Substitutions in a minibinder directed at an Alistipes S24 family peptidase

Target, an S24 family peptidase from uncultured Alistipes sp. (possibly a single domain): MTQDKQNNWQRLEAVISWANMSINYFARHIGLPRGENLYQIRRGNNGISKDVAHRVVTRFPEISESWLLTGDGHMFANENLRGAQIPFFRLDVERFATQTLKLTPDELIVFPSVADCDMAMLYSSDAMTPRIPAGSIVFLKQIDPATIIPGEEYVISTGNVITLRRVRSAGDDKWRLESYNQERYDDWEMPRKEVLQAWRICGRMVLNS

Starting minibinder, 67 residues: MRPAEIFRFQRPGITISRVKSPSYERDAPDRYTLRLILEDEDGRTRTLELELDEEELEAFIELLEEQ

Predicted starting complex, target first:
Amino acid sequence: MTQDKQNNWQRLEAVISWANMSINYFARHIGLPRGENLYQIRRGNNGISKDVAHRVVTRFPEISESWLLTGDGHMFANENLRGAQIPFFRLDVERFATQTLKLTPDELIVFPSVADCDMAMLYSSDAMTPRIPAGSIVFLKQIDPATIIPGEEYVISTGNVITLRRVRSAGDDKWRLESYNQERYDDWEMPRKEVLQAWRICGRMVLNS
Amino acid sequence: MRPAEIFRFQRPGITISRVKSPSYERDAPDRYTLRLILEDEDGRTRTLELELDEEELEAFIELLEEQ
Repeated sequence: MTQDKQNNWQRLEAVISWANMSINYFARHIGLPRGENLYQIRRGNNGISKDVAHRVVTRFPEISESWLLTGDGHMFANENLRGAQIPFFRLDVERFATQTLKLTPDELIVFPSVADCDMAMLYSSDAMTPRIPAGSIVFLKQIDPATIIPGEEYVISTGNVITLRRVRSAGDDKWRLESYNQERYDDWEMPRKEVLQAWRICGRMVLNS
Repeated sequence: MRPAEIFRFQRPGITISRVKSPSYERDAPDRYTLRLILEDEDGRTRTLELELDEEELEAFIELLEEQ
């Protein structure tokens, strides 16, 4: 059914009403010499031209130009975003004792919320090669450390170190942290109780060359 | 839906203009790997792999098909 799609005047009227202006004032506000162009749209004689749509969004950047022209999507540009904003960090997860975890993200990125990820980081180590190459962006979901599944990959924070490893059981009270790059990185054991925060790897992005 | 509405990376300077070649495989019961090729405005491509359960996979495919 096409009944859900507003016509040209309905869309333009929604903007004018939102702006709380008369038609004539709105026309001058967007740089038209008089309101006749807008009245012709109201009468159904004209559609919304690219020039009119551009003038509107220049004065009201909150409005989606694509929606105004076509009726597709949402009236407000920010409502057409279909992802969540999540923090992105450029953390050096292999640096120990020299840095505390930086709580302020380097930026916010938009990523699909259906993917159930709550942060992203740049992974600069070769410890997890070839599975997670240096330069990858990893997408993470914070979990309760009690839910760690042996054999899976995690980012682990202890207050002194943040590292990305495959986590194995080492008895009932320790984890063994394994790299995929066994030629350069030894296994490391730590008490389970020293894990302060943990994140599962919900995705990764690798530059193709 | 436009790729920049669901993938926006202001830094490290990645603006996604096209999503290509979606595929998925089942790794275990209720565990799938979805693979996408993301192309930026400069023509560079990246492979995104996501680990999803069945409900998440279905929702993601539906989102991609809205394009």

In the starting model, the binder's fourth strand paired with the target strand around C202–V206, and its N-terminal loop ran along target E107–P112. Its helix lay near target R82 and V114. All structures were computed, and the effect of each sequence change was inferred from prediction rather than measured. Each trial modified the best design so far, called the reference.

Trial 1. As a result of E51D and E56Q, predicted affinity was gained. Binder E51, in the fourth strand, had sat near the like-charged target E152; the shorter aspartate avoided this and kept the backbone hydrogen bond to target C202. In the helix, E56 had been close to target D116, whereas neutral Q56 hydrogen-bonded to the backbone of target V114. Reduced repulsion probably helped, although neither substitution was tested alone. Both were carried forward.

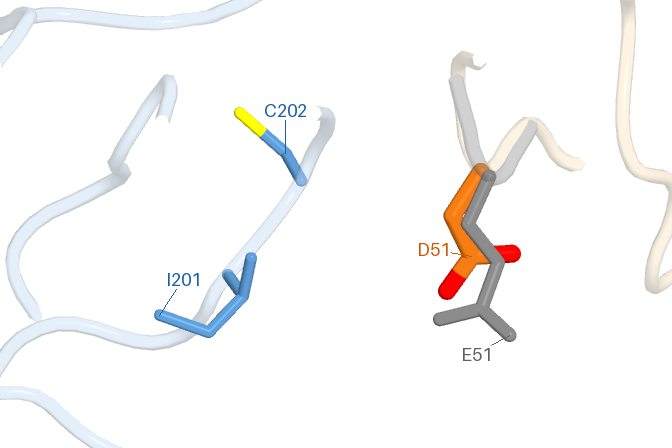
E51D beside target I201 and C202, with the old side chain in gray, the new one in orange and target residues in blue. Throughout, dashed lines are the polar contacts of just the one model drawn; a bond that most other predictions lack is treated as absent in the text.

Trial 2. Predicted binding with P12V worsened sharply. Neither proline nor valine at this loop position made a steady target contact. The binder nevertheless moved, and its loop lost the I6 contact with target R82, the F7 contact with target F111 and the R8 backbone hydrogen bond to target V110. Valine may have altered the loop's conformation without adding a contact in return.

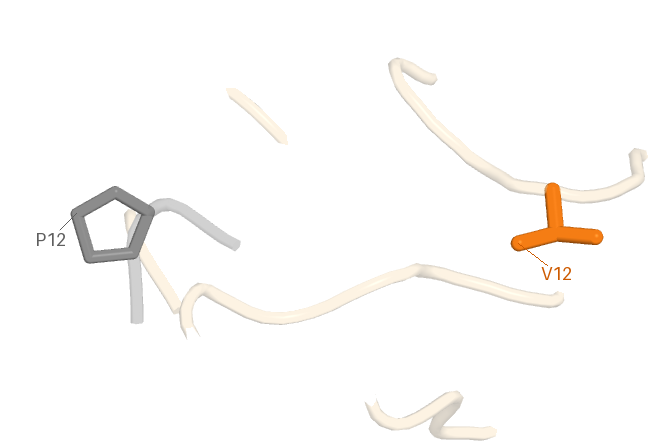
P12V, with the old binder superposed on the new pose and no target residue near enough to draw.

Trial 3. Carrying E5L, the binder formed a weaker predicted interaction than the reference. Loop residue E5 had made a backbone hydrogen bond to target G83; leucine instead rested against target L81. The binder repositioned, losing both the I6 contact and the E66 salt bridge with target R82. The new hydrophobic contacts apparently did not compensate.

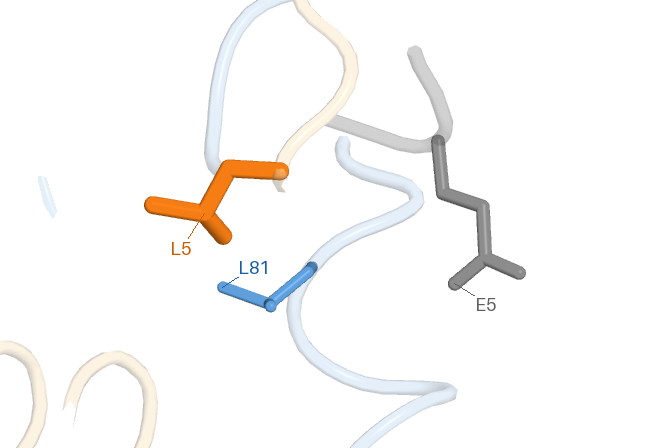
E5L beside target L81, with the old binder superposed on the new pose.

Trial 4. With P12L, predicted affinity was raised relative to the reference. Where proline had made no steady contact, leucine lay against target F88 and its backbone hydrogen-bonded to target E107, although binder F9 lost contact with target F139. Leucine is longer than valine and branches farther from the backbone, which may explain why it alone reached the aromatic ring. P12L joined the reference.

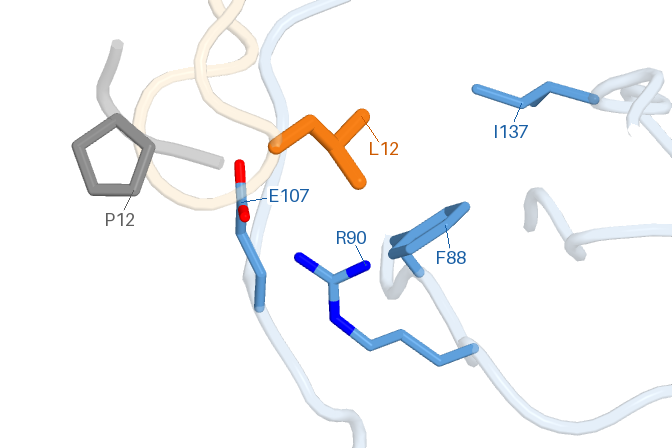
P12L with target F88, R90, E107 and I137, the old binder superposed on the new pose.

Trial 5. Computationally, the binder carrying L52I bound less favorably than the reference. L52, in the fourth strand, had only grazed target A115, and isoleucine made no steady contact. Binder F9 also lost its contact with target F111. So marginal a role for L52 hardly explained the decline, though branching next to the backbone may have disturbed neighboring packing.

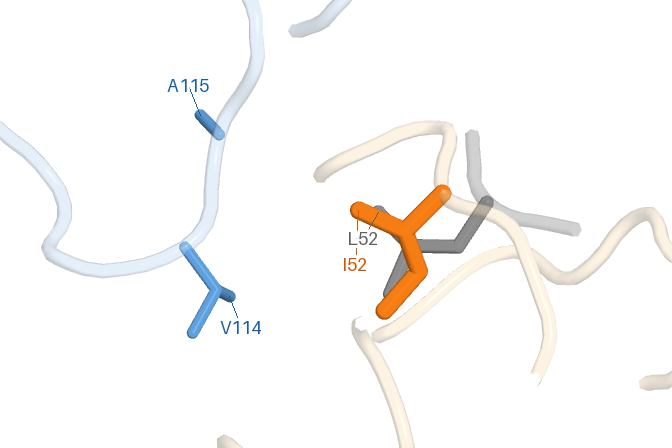
L52I near target V114 and A115.

Trial 6. For E49I with L52E, the prediction was greatly weakened binding. At strand position 49, isoleucine kept the backbone hydrogen bond and side-chain contact with target R204 but could not form glutamate's salt bridge. E52 brushed target S113 instead of A115. The binder shifted, and its I6 left target R82. The lost charge pair, the charge replacing a leucine, or both could have been responsible.

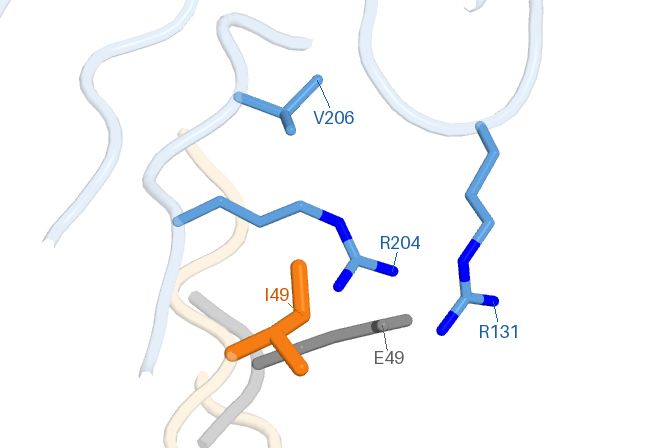
E49I with target R131, R204 and V206.

Trial 7. As a result of L63D, much predicted affinity was lost. In the helix, L63 had lain against target R82. Aspartate formed a salt bridge with that arginine, while binder I6 lost contact with target P112. The charge pair apparently did not repay the loss of nonpolar surface, and aspartate is also poorly suited to helices.

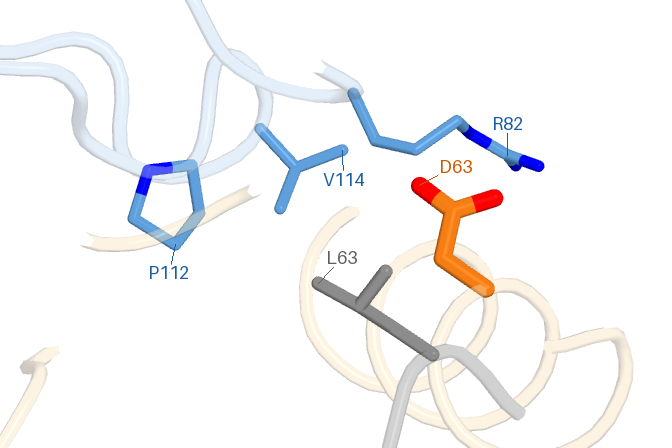
L63D with target R82, P112 and V114.

Trial 8. Predicted binding with L63E worsened. Like leucine, glutamate leaned on target R82, and it formed no salt bridge there. Binder D51 gained one with target R204, but binder F9 lost contact with target F111. The decline was smaller than with aspartate, perhaps because glutamate is longer and more compatible with a helix. Both results suggested a preference for a nonpolar residue at position 63.

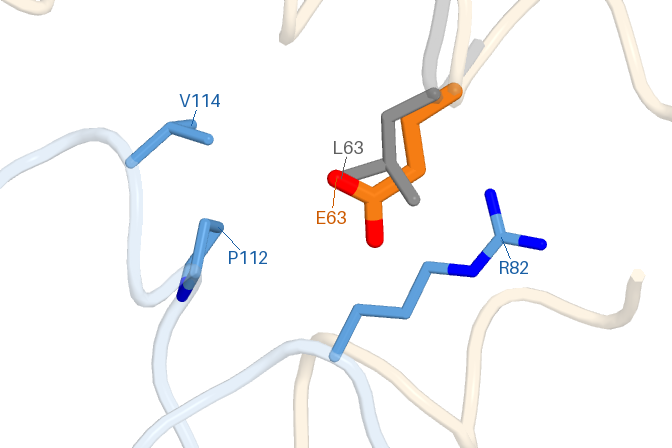
L63E with target R82, P112 and V114.

Trial 9. Carrying L48A, the binder was predicted to interact more weakly than the reference. From the fourth strand, L48 had reached into a hydrophobic patch formed by target F111, F139 and M205. Alanine only skimmed target R204 and M205. Binder F9 regained contact with target F139, but the smaller side chain probably left the patch underfilled.

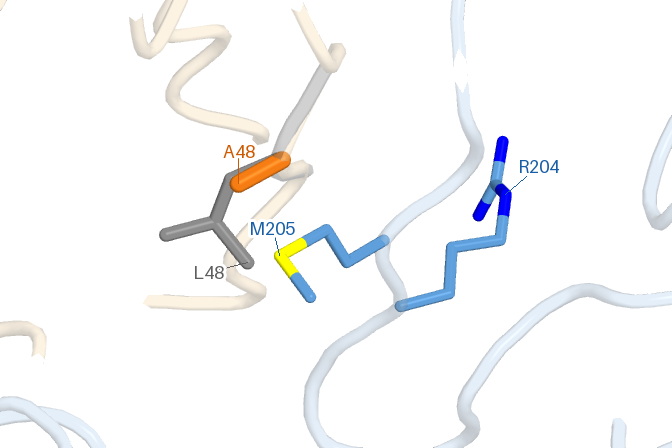
L48A beside target R204 and M205, with the old binder superposed on the new pose.

Trial 10. With R11Y, predicted affinity was neither raised nor lowered appreciably. Loop residue R11 had lain against target E107 and bonded to it through its backbone. Tyrosine kept the packing without the hydrogen bond, which suggested that a positive charge was not essential here. R11 was retained.

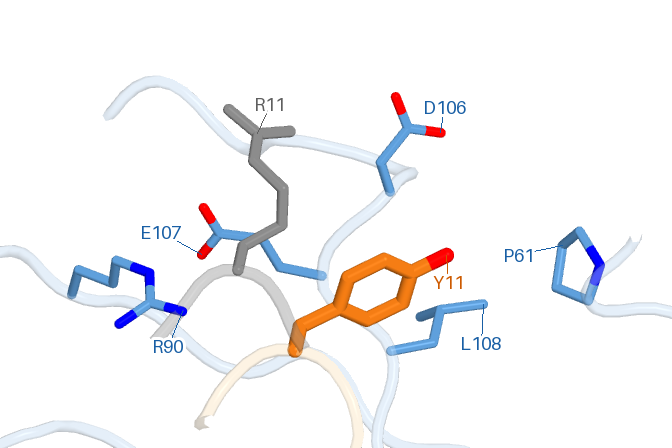
R11Y with target P61, R90, D106, E107 and L108.

Trial 11. Computationally, the binder carrying I6S and F7Y bound far less favorably than the reference. In the loop, I6 had contacted target R82 and P112, whereas serine only grazed target V110–P112. Y7 kept phenylalanine's contact with target P112 but lost that with F111, as did binder F9 when the binder moved. Both substitutions added hydroxyl groups against a largely nonpolar surface, and their effects could not be separated.

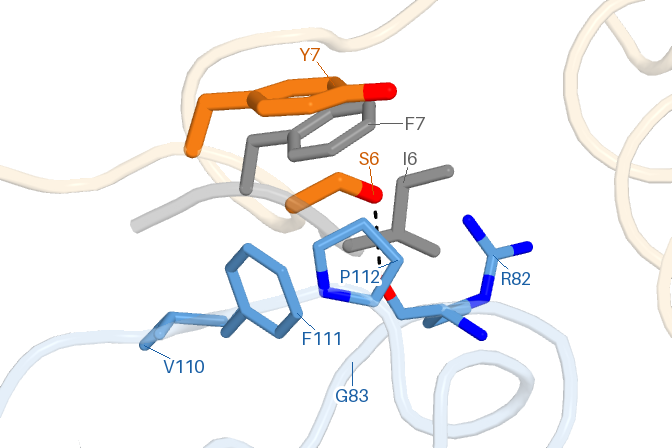
I6S and F7Y with target R82, G83, V110, F111 and P112.

Trial 12. For I6V with E49Y, the prediction was much weaker binding. V6 held neither of isoleucine's contacts with target R82 and P112. Y49 kept the strand pairing and lay against target R204 and V206, but lacked the salt bridge. The binder shifted, with F7 leaving target F111 and P112 and R8 losing its backbone bond to target V110. This was consistent with a need for bulk at position 6, an acid at position 49, or both.

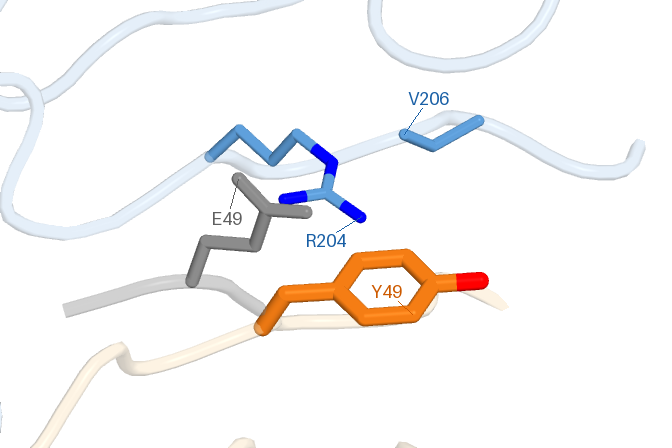
E49Y beside target R204 and V206, with the old binder superposed on the new pose.

Trial 13. As a result of R8W and L50W, a large amount of predicted affinity was lost. Loop residue R8 had lain along target V110 and paired with its backbone, and strand residue L50 had contacted target F111 and A115. The variant could not be placed with confidence, so its contacts offered no explanation. Crowding by either tryptophan was plausible but unconfirmed.

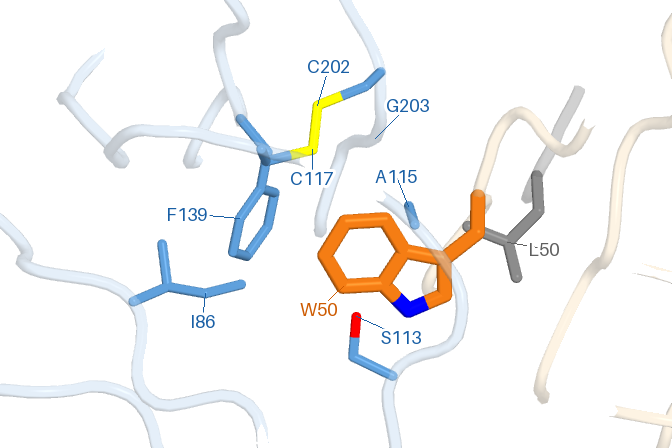
L50W with target residues including S113, A115, C117, F139 and C202.

Trial 14. Predicted binding with I6Y improved. Tyrosine kept isoleucine's packing against target R82 and P112, and added a hydrogen bond to R82 and a backbone hydrogen bond with target F111. Neighboring binder E5 gained contacts with target R82 and G83, while binder L63 left R82. A large ring with a polar tip appeared to suit this space between an arginine and a proline, which serine and valine had been too small to span. I6Y was carried forward.

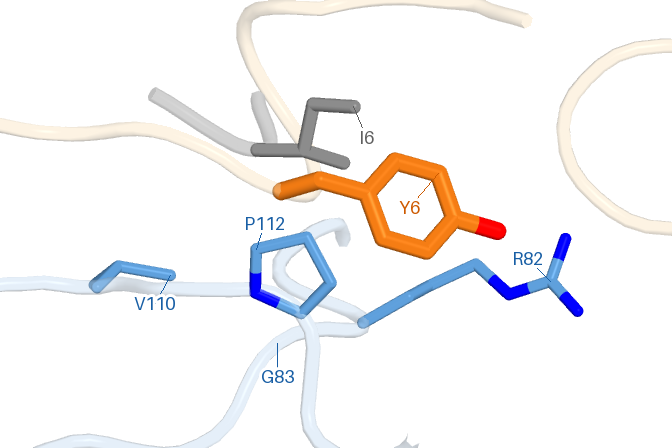
I6Y with target R82, G83, V110 and P112.

Trial 15. Carrying R46Q, the binder formed a predicted interaction that roughly matched that of the reference. Strand residue R46 had lain across target M205, V206 and L207. Glutamine kept the M205 and L207 contacts and hydrogen-bonded to the backbone of target N208. Binder T45 and T47 gained hydrogen bonds to target S209, but others were lost, and the changes seemed to cancel. R46 was retained.

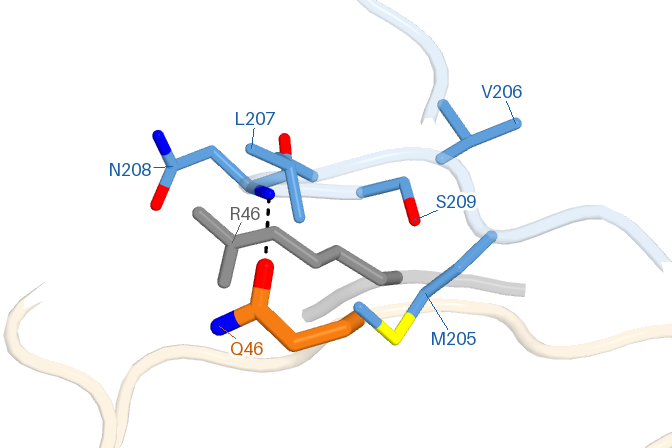
R46Q beside target M205 through S209.

Trial 16. With the reversion L12P, predicted affinity was lowered relative to the reference. L12 had contacted target F88 and I137, and proline again made no steady contact. Binder Y6 also lost contact with target P112. This supported the contribution of leucine seen in trial 4, now alongside Y6.

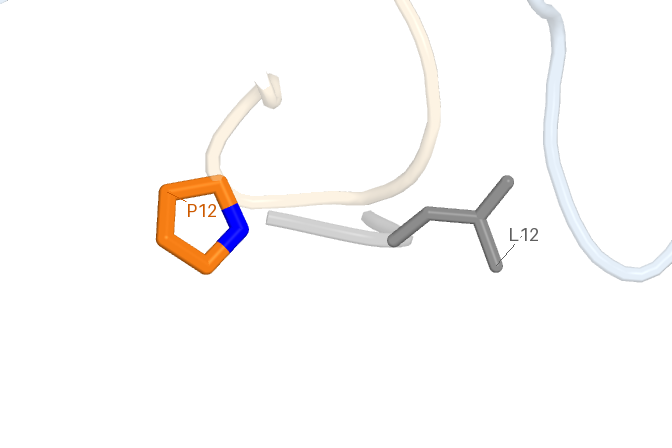
L12P, with the old binder superposed on the new pose and no target residue near enough to draw.

Trial 17. Computationally, the binder carrying Q10R and R31K bound comparably to the reference. Loop position 10 kept its backbone hydrogen bond to target E107, an interaction that needs no particular side chain. In the third strand, lysine preserved arginine's salt bridge with target E152. Nearby loop contacts moved from target R82 and G83 toward V110 and F111 without evident net effect. Neither substitution was kept.

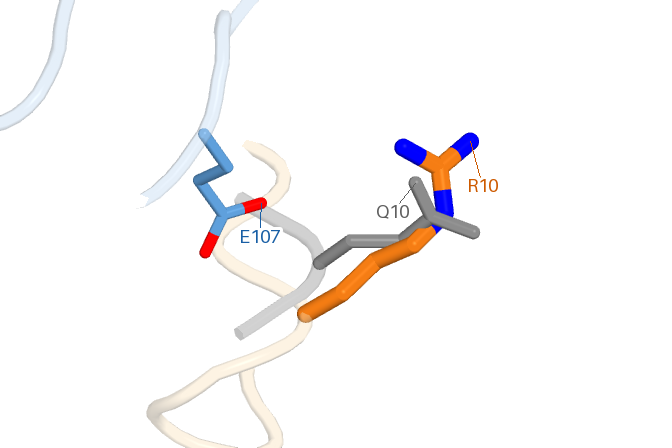
Q10R beside target E107.

The best design was that of trial 14, which combined I6Y, P12L, E51D and E56Q. It had a confidently modelled interface and was predicted to bind far better than the starting design.

Final sequence: MRPAEYFRFQRLGITISRVKSPSYERDAPDRYTLRLILEDEDGRTRTLELDLDEEQLEAFIELLEEQ

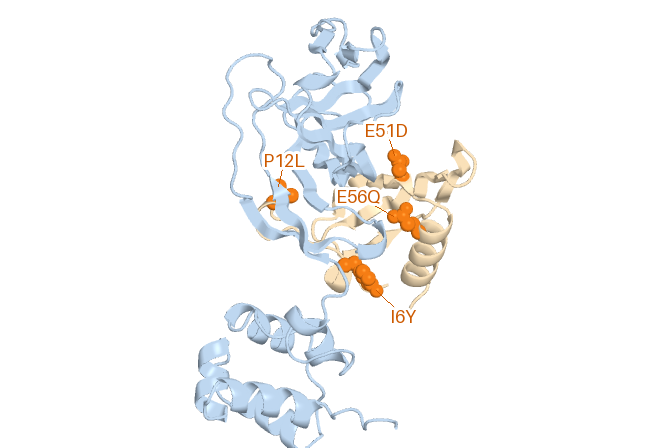
The final complex, with the target in pale blue, the binder in pale orange and side chains that differ from the start as orange spheres.

For this target, the predictions favored backbone pairing along two segments, with binder positions 45–51 against target C202–N208 and binder positions 6–11 against target E107–F111. Binder F7, F9, L48 and L50 covered the hydrophobic surface around target F111, F139 and M205, although only L48 was tested alone. The preferred side chains were tyrosine at position 6, between target R82 and P112, and leucine at positions 12, 48, 52 and 63, with L12 reaching target F88 and I137. The best design kept E5, paired E49 with target R204, and reduced like-charge encounters with target E152 and D116 through D51 and Q56. Binder positions 10, 11, 31 and 46 tolerated the replacements tried.

The predictions disfavored leucine at binder position 5, valine or proline at 12, alanine at 48, isoleucine at 52 and acids at 63, even one that formed a salt bridge. Smaller residues at position 6, tyrosine at 7, loss of the acid at 49, glutamate at 52 and tryptophans at 8 and 50 also fared poorly, but were tested only in pairs.